The surface to be recognised on this DUF86 domain-containing protein posed a mixed chemical problem. Hydrophobic and aromatic side chains on loops lay beside acidic groups and exposed backbone, so a binder had to cover the nonpolar parts without leaving the polar ones short of partners. The starting minibinder, 76 residues long, faced this site with two helices. All structures and binding effects described here were computed, not measured.

Target sequence: MYYVNREQIMQRLAAIPETVDAFEHLSREWDGTLLQGLAQERALHLAIESVTDVGSCLIDGFLMRDASSYSDIIEIIRDEGVIGSDLAEPLLLLVALRRPLVQEYYAWRRRELHPLTARLGPLLVQFRDEVERYLEREL

Starting binder: GFEGLSPGEREAAMRELKAKKAELKVIIKGLFAILSALEKRPPSPENERDIAETKREIEEGYAELQRVLEMLEELD

Backbone model:
């Protein structure tokens, strides 16, 4: 009987393939230009917002405890069994980038490939798959 | 609308709405526990009415939760 907004969650997850393509291109073709650097920043920010937006939908729809931060969103959905610890660890690193990307944008090393950029393609696919599996299991 | 609120007033409104969200989630979880207990009892006309009423209360709780979530998005 949970009143989960499945349509909203699926809309967020449907954006993942395009974001994955961006991460794979940036990792494979990194050239150190300003334009790729700006693209990386936007891709990282999109990944953060997508993951936390889906997590918030799950938290509210399945009546999980309320999150106090972006990191807490990841911890809650791990603790509730939406995602495994192997996925949660790198997602915690990802959401920690929000402050540098948004609040400290002037100090971001724009011309450097971030280590997570090379990892995020497969991680986002895994996130989508684990969320979809959770929805099938619990709904 | 939240037009015309100062930054401090917006923060206070957000705090109140987050508290309301938490309260509603506790209430709805409690209703699910009640529903579960009712569903384990032998069927009777009284039990069927209580089940139906509890389901209506859950739906109303989610409707209010959705309104709170929409207000939080507007303030954000």
């Amino acid at each position: 009987m949970y009143y989960v907004n499945r349509e909203q969650i699926m809309q967020r997850l449907a954006a993942i393939p395009e974001t994955v393509d961006a991460f794979e291109h940036l990792s494979r073709e990194w050239d150190g230009t300003l334009l790729q650097g700006l693209a990386q920043e936007r891709a990282l920010h999109l990944a953060i917002e997508s993951v936390t937006d889906v997590g918030s939908c799950l938290i509210d729809g399945f009546l999980m405890r309320d999150a106090s931060s972006y990191s807490d969103i990841i911890e809650i959905i791990r603790d509730e069994g939406v995602i495994g610890s192997d996925l949660a660890e790198p997602l915690l690193l990802l959401v920690a980038l929000r402050r540098p990307l948004v609040q400290e944008y002037y100090a971001w090393r724009r011309r450097e490939l971030h280590p997570l950029t090379a990892r995020l393609g497969p991680l986002l696919v895994q996130f989508r798959d684990e969320v979809e599996r959770y929805l099938e299991r619990e709904l | 609308g939240f037009e015309g609120l100062s930054p401090g007033e917006r923060e206070a409104a957000m705090r109140e709405l987050k508290a309301k969200k938490a309260e509603l989630k506790v209430i709805i979880k409690g209703l699910f526990a009640i529903l579960s207990a009712l569903e384990k009892r032998p069927p009777s006309p009284e039990n069927e009415r209580d089940i139906a009423e509890t389901k209506r209360e859950i739906e109303e709780g989610y409707a209010e939760l959705q309104r709170v979530l929409e207000m939080l998005e507007e303030l954000d």

The first variant combined I28L, F32Y and L69F. On the binder's first helix, Ile28 had touched target Leu63, and Phe32 target Met1, Tyr2 and Leu63; on the second, Leu69 had rested against target Asp60. The variant was predicted to bind worse, so the starting design remained the parent sequence. Leu28 and Phe69 kept the old partners, but Tyr32 lost Met1, possibly because its hydroxyl shifted the ring.

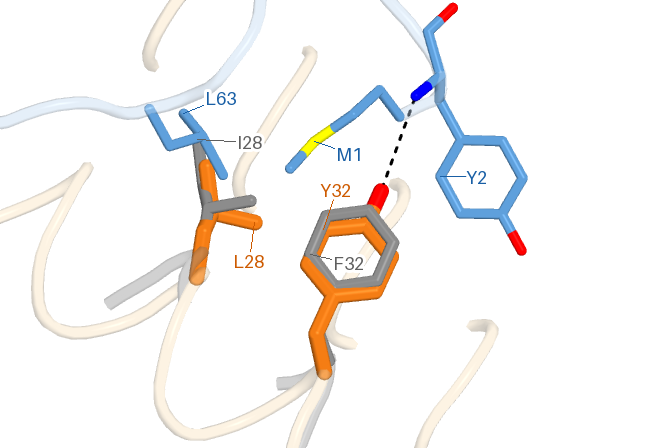
F32Y and I28L near target Met1, Tyr2 and Leu63, with old side chains gray, new ones orange and target residues blue. Only one of the repeated predictions is pictured each time, with dashes for its possible hydrogen bonds; the text goes by what most predictions agree on, which may be fewer bonds.

P45A, L65Y and L69V all lay on the second helix, where Pro45 had no steady contact, Leu65 grazed target Asp60 and Leu63, and Leu69 met Asp60. This form gripped less tightly in the model. Tyr65 hydrogen-bonded to Asp60, but the shorter Val69 hardly reached it, and binder Lys25 lost several contacts, including its Asp60 salt bridge. The losses may have outweighed the gain.

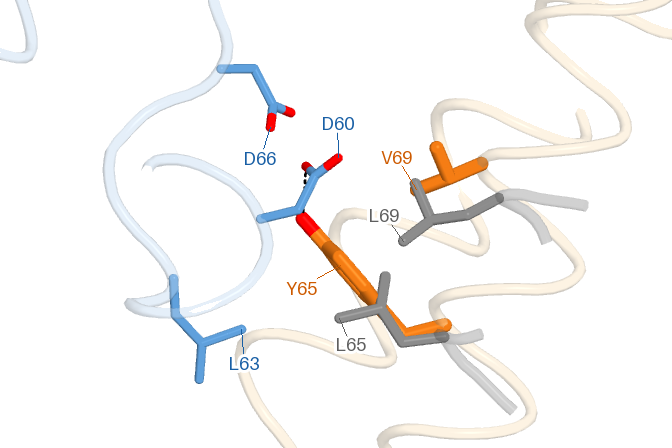
L65Y and L69V near target Asp60, Leu63 and Asp66.

K25N, I28V, F32V and Y62V shortened four side chains. Lys25 had paired with target Asp60 and Asp66 and bonded to the backbone of Ile59 and Met64. Ile28, Phe32 and Tyr62 had surrounded target Leu63, with Tyr62 also bonding to the Gly61 backbone. Predicted affinity was severely compromised, and no reliable pose emerged. Removing a charge and so much packing together probably left too little to hold the site.

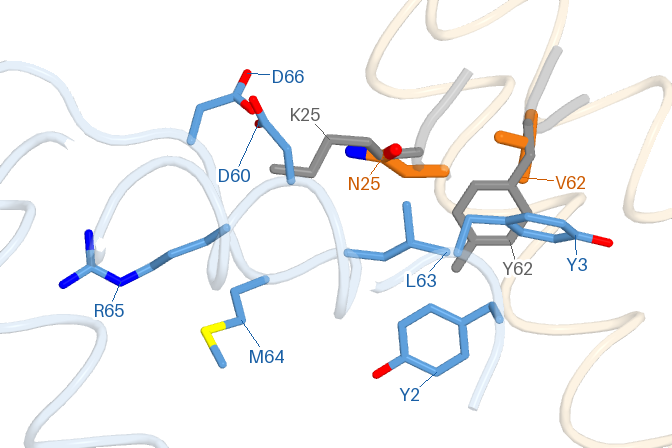
K25N and Y62V near target Tyr3, Asp60, Leu63 and Asp66.

With F32V, K55E and L65H, the residues replaced were Phe32 and Lys55, both against target Met1, and the lightly engaged Leu65. The calculation showed looser binding. Glu55 still touched Met1 and His65 met target Asp60, but Val32 only brushed Met1, suggesting that valine was too short there.

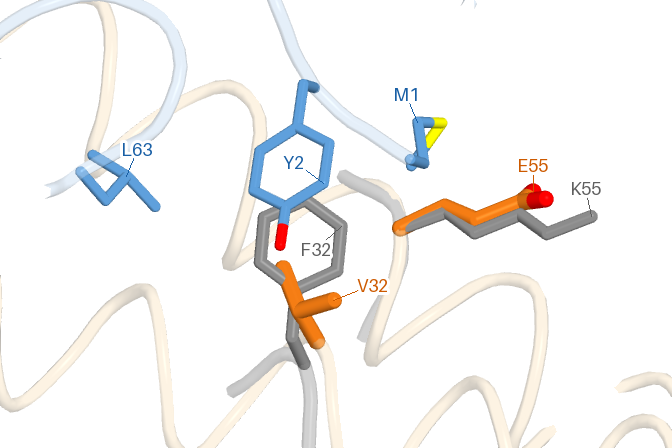
F32V and K55E near target Met1, Tyr2 and Leu63.

K18E, F32H and L65A replaced a lysine that skimmed target Asp66, the phenylalanine over target Met1, Tyr2 and Leu63, and the leucine near Asp60. The set was predicted to be strongly detrimental, and the binder could not be placed with confidence. A new carboxylate near Asp66 and reduced nonpolar cover were both plausible causes.

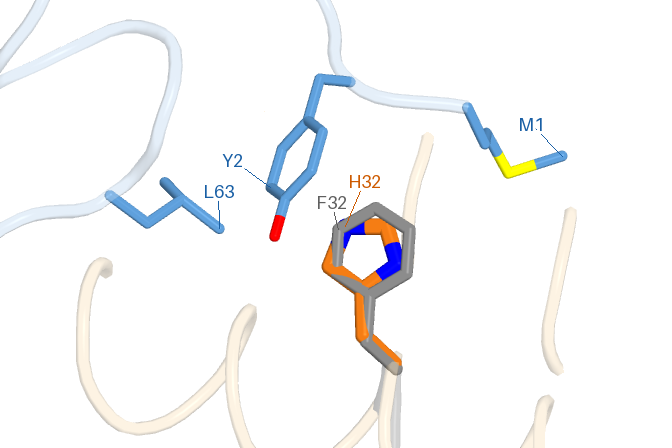
F32H, laid onto the parent's pose, near target Met1, Tyr2 and Leu63.

F32M, K55E and E73R were assessed next. Phe32 and Lys55 had shared target Met1, while Glu73 had no steady partner. The binder outperformed its parent in the prediction and became the new parent sequence. Met32 packed against target Tyr2 alone, Glu55 stayed on Met1, and Arg73 grazed target Gln8. These contacts did not explain the gain.

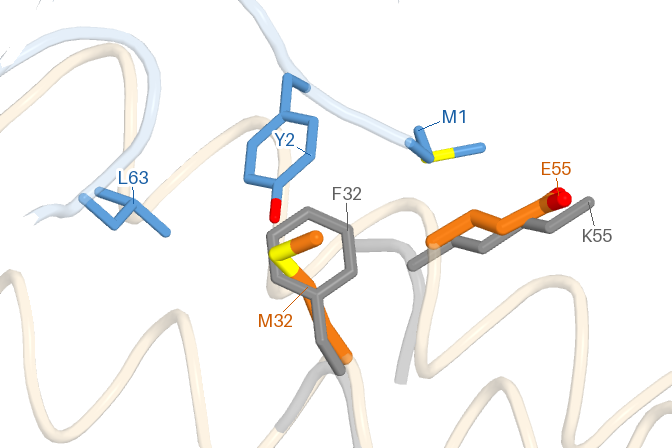
F32M and K55E near target Met1, Tyr2 and Leu63.

In the next variant, M32Q, S36A and E59K replaced the methionine on target Tyr2, a serine with no steady contact, and a glutamate hydrogen-bonded to target Tyr3. It was predicted to bind better, and all three replacements were carried forward. Gln32 bonded to the backbone of Met1, binder Ile58 packed against that residue, and Lys59 lay on Tyr3 without the old hydrogen bond. The glutamine amide may have helped secure the target's N-terminus, although its effect was not isolated.

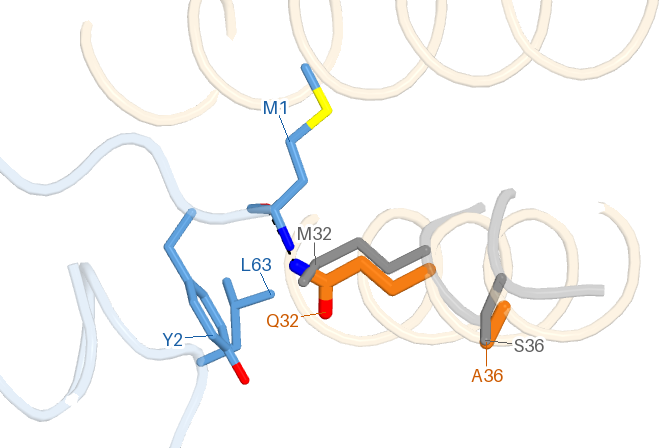
M32Q and S36A near target Met1, Tyr2 and Leu63.

K21R, Q32K and Q66H altered Lys21, salt-bridged to target Asp60, Gln32, bonded to Met1, and Gln66, which just reached target Tyr3 and Asn5. The modelled grip was weaker. Lys32 kept the Met1 bond and His66 gained one to the Tyr3 backbone, but Arg21 switched to target Asp66. Leaving Asp60 may have been the cost.

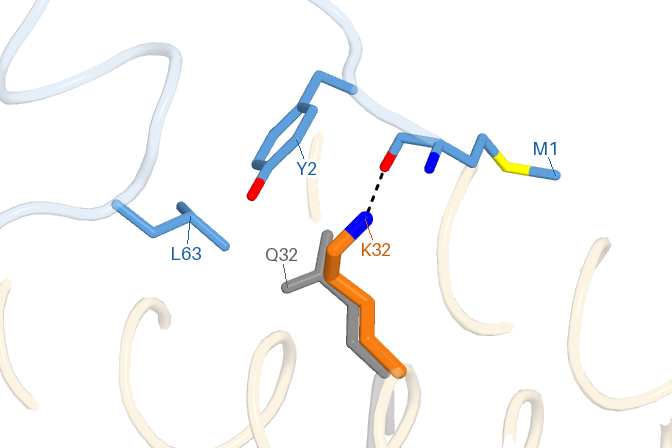
Q32K near target Met1, Tyr2 and Leu63.

A22V, L35D and Y62W followed. Ala22 had grazed target Asp66, Leu35 had packed against Met1, and Tyr62 had met Tyr2, Tyr3 and Leu63 while bonding to Gly61. Computed affinity fell sharply. Asp35 left Met1, Trp62 kept the packing but lost the hydrogen bond, and binder Lys59 came off Tyr3. A carboxylate was probably a poor neighbour for methionine, and the indole a poor substitute for the phenol.

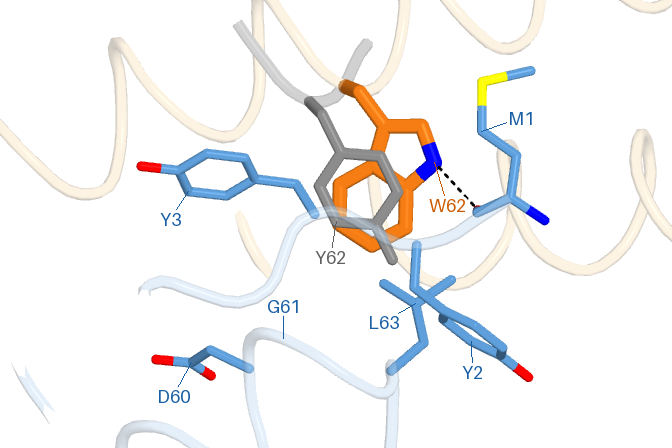
Y62W near target Tyr2, Tyr3, Gly61 and Leu63.

K25E, K29E, L65A and L69V reversed the charges of Lys25, paired with both target aspartates, and Lys29, lying on target Leu63, and trimmed two leucines near Asp60. The prediction showed far looser binding, with no dependable pose. Repulsion between the new glutamates and the target's aspartates was a likely contributor.

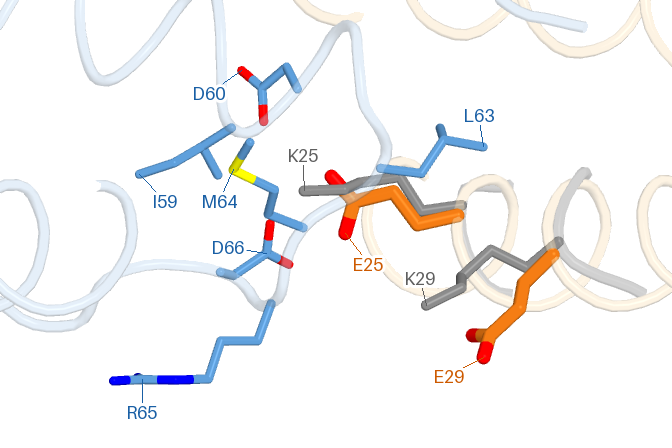
K25E and K29E, laid onto the parent's pose, near target Asp60, Leu63 and Asp66.

K25A, Q32M, E55A and L69V again changed Lys25, along with two partners of target Met1 and the leucine on Asp60. This set was expected to be strongly detrimental. The other three positions still packed against the target, but Ala25 barely reached Leu63 and made no salt bridges or backbone bonds. This suggested that the lysine's own interactions mattered, even without an opposing charge in its place.

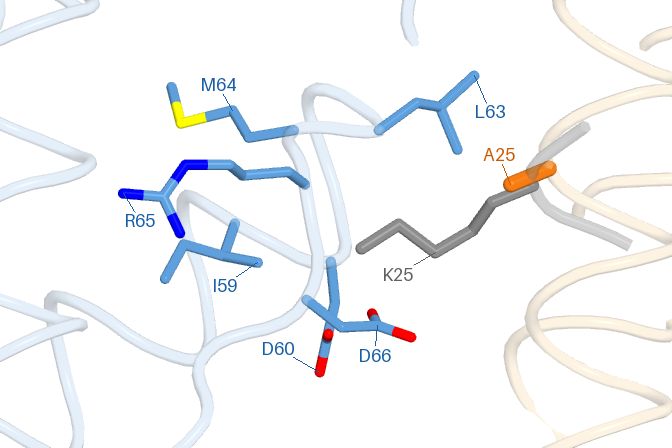
K25A near target Asp60, Leu63, Met64 and Asp66.

A22S, Q32F and Y62F replaced the alanine near target Asp66 and two residues bonded to target backbone, Gln32 at Met1 and Tyr62 at Gly61. The binder underperformed its parent in the model. Both phenylalanines packed against target Tyr2 and Leu63, but both hydrogen bonds were gone. Nonpolar contact apparently did not repay them.

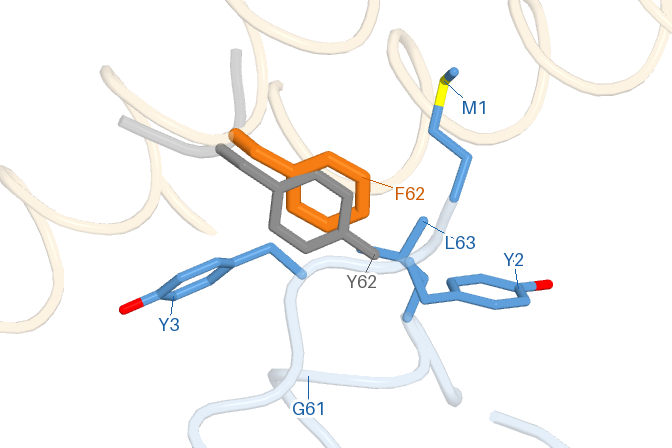
Y62F near target Tyr2, Tyr3, Gly61 and Leu63.

Another variant carried V26A, L65Y, Q66N and D76R. Val26 and Asp76 had no steady contacts, while Leu65 skimmed target Asp60 and Leu63, and Gln66 target Tyr3 and Asn5. It was predicted to bind better and became the parent sequence. Tyr65 packed against Asp60 and Leu63, and Tyr65, Asn66 and Lys29 bonded to the target backbone at Asp60, Tyr3 and Leu63, respectively. These bonds seemingly outweighed Lys25's loss of Ile59 and Asp60 and the approach of binder Arg73 to target Arg12. Unlike the earlier L65Y variant, this one retained Leu69, though other differences prevented assigning credit.

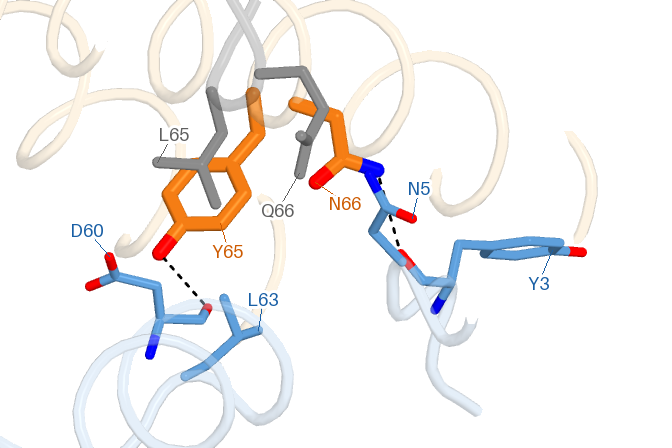
L65Y and Q66N near target Tyr3, Asn5, Asp60 and Leu63.

K59Y, Y62F and N66L changed three neighbours of target Tyr3, of which Tyr62 and Asn66 also bonded to target backbone. This form was computed to grip less tightly. All three new side chains packed against Tyr3, but the bonds to Gly61 and Tyr3 disappeared, again suggesting that packing could not replace them.

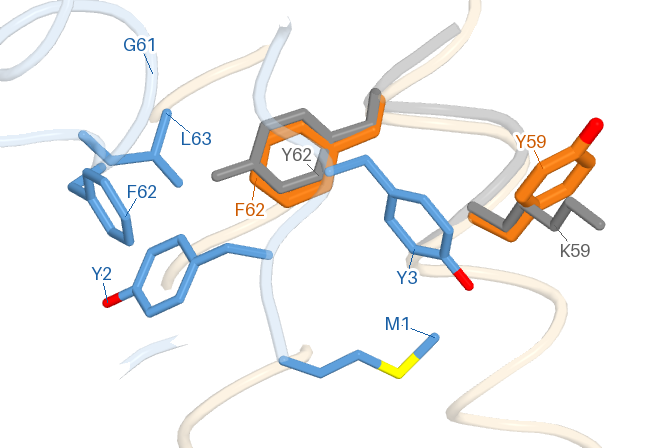
Y62F and K59Y near target Tyr2, Tyr3, Gly61 and Leu63.

Y62P, Y65I and L69N replaced the tyrosines bonded to target Gly61 and Asp60 and the leucine on Asp60. Predicted affinity was badly compromised, and the pose was unresolved. Both phenols were lost, and proline probably also disrupted the second helix.

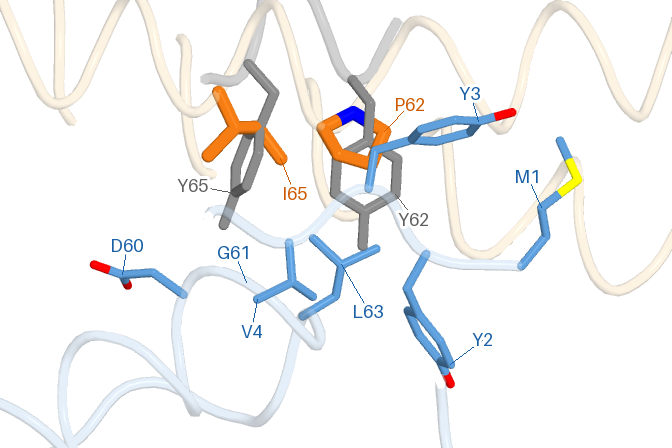
Y62P and Y65I, laid onto the parent's pose, near target Tyr3, Asp60, Gly61 and Leu63.

K59H, Y65E and R73I altered the lysine on target Tyr3, the tyrosine on Asp60 and Leu63, and the arginine near Arg12. Modelled binding was much looser, without a trustworthy pose. Exchanging a ring for a carboxylate beside Asp60 likely cost more than any relief of repulsion at Arg12.

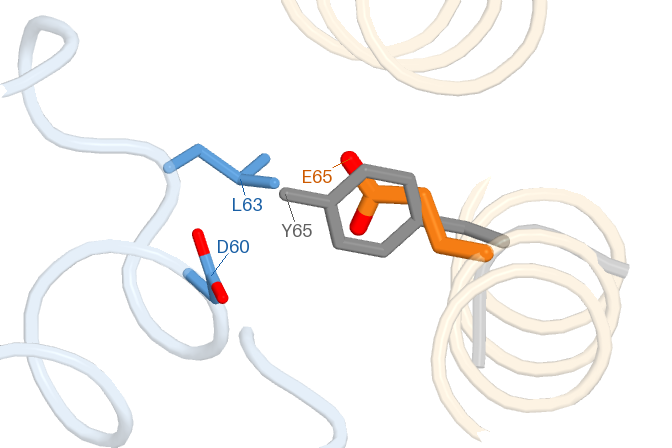
Y65E, laid onto the parent's pose, near target Asp60 and Leu63.

Q32F, T54V, K59E and Y62F replaced the hydrogen-bond partners of target Met1 and Gly61, a threonine without steady contact, and the lysine on Tyr3. The combination was predicted to be highly detrimental. Both bonds vanished, Glu59 scarcely reached Tyr3, and binder Leu35, Glu55 and Ile58 all lost Met1. The hold on the target's N-terminus appeared to have largely given way.

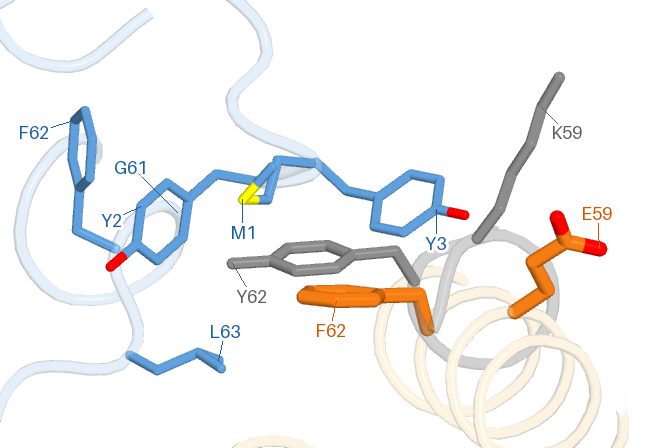
Y62F and K59E near target Met1, Tyr2, Tyr3 and Gly61.

The best design was the variant that introduced V26A, L65Y, Q66N and D76R, on top of the inherited Gln32, Ala36, Glu55, Lys59 and Arg73. It had a confidently modelled interface and was predicted to bind far better than the start.

Final binder: GFEGLSPGEREAAMRELKAKKAELKAIIKGLQAILAALEKRPPSPENERDIAETEREIKEGYAEYNRVLEMLRELR

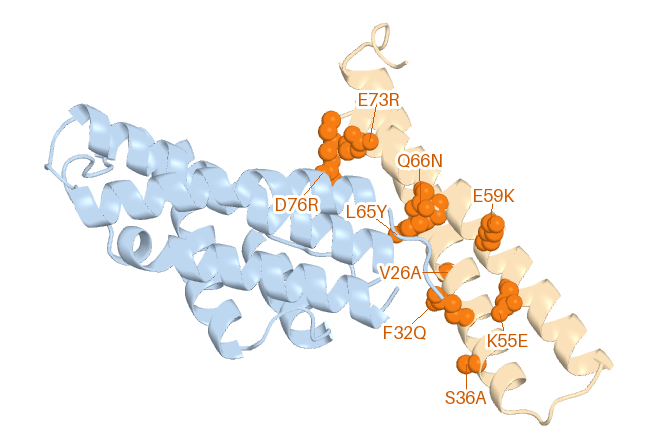
The final complex, with target pale blue, binder pale orange and side chains that differ from the start as orange spheres.

Because replacements always came in groups, individual preferences remained inferences. At the target's acidic patch, the predictions favored binder Lys21 facing Asp60 and Lys25 facing Asp66 and the Met64 backbone. Target Leu63 was best served by cover from Ile28, the aliphatic stretches of Lys25 and Lys29, and tyrosines at 62 and 65, with Leu69 beside Asp60. At the target's N-terminus, the favored arrangement placed Leu35, Glu55 and Ile58 against Met1, and Lys59 against Tyr3.

Above all, the predictions favored side chains able to hydrogen-bond to exposed target backbone: Gln32 to Met1, Asn66 to Tyr3, Tyr62 to Gly61, Tyr65 to Asp60 and Lys29 to Leu63. They disfavored variants that exchanged these donors for purely nonpolar groups, removed Lys25, shortened Leu69, put proline in the second helix, or introduced carboxylates beside the target's aspartates or at position 35.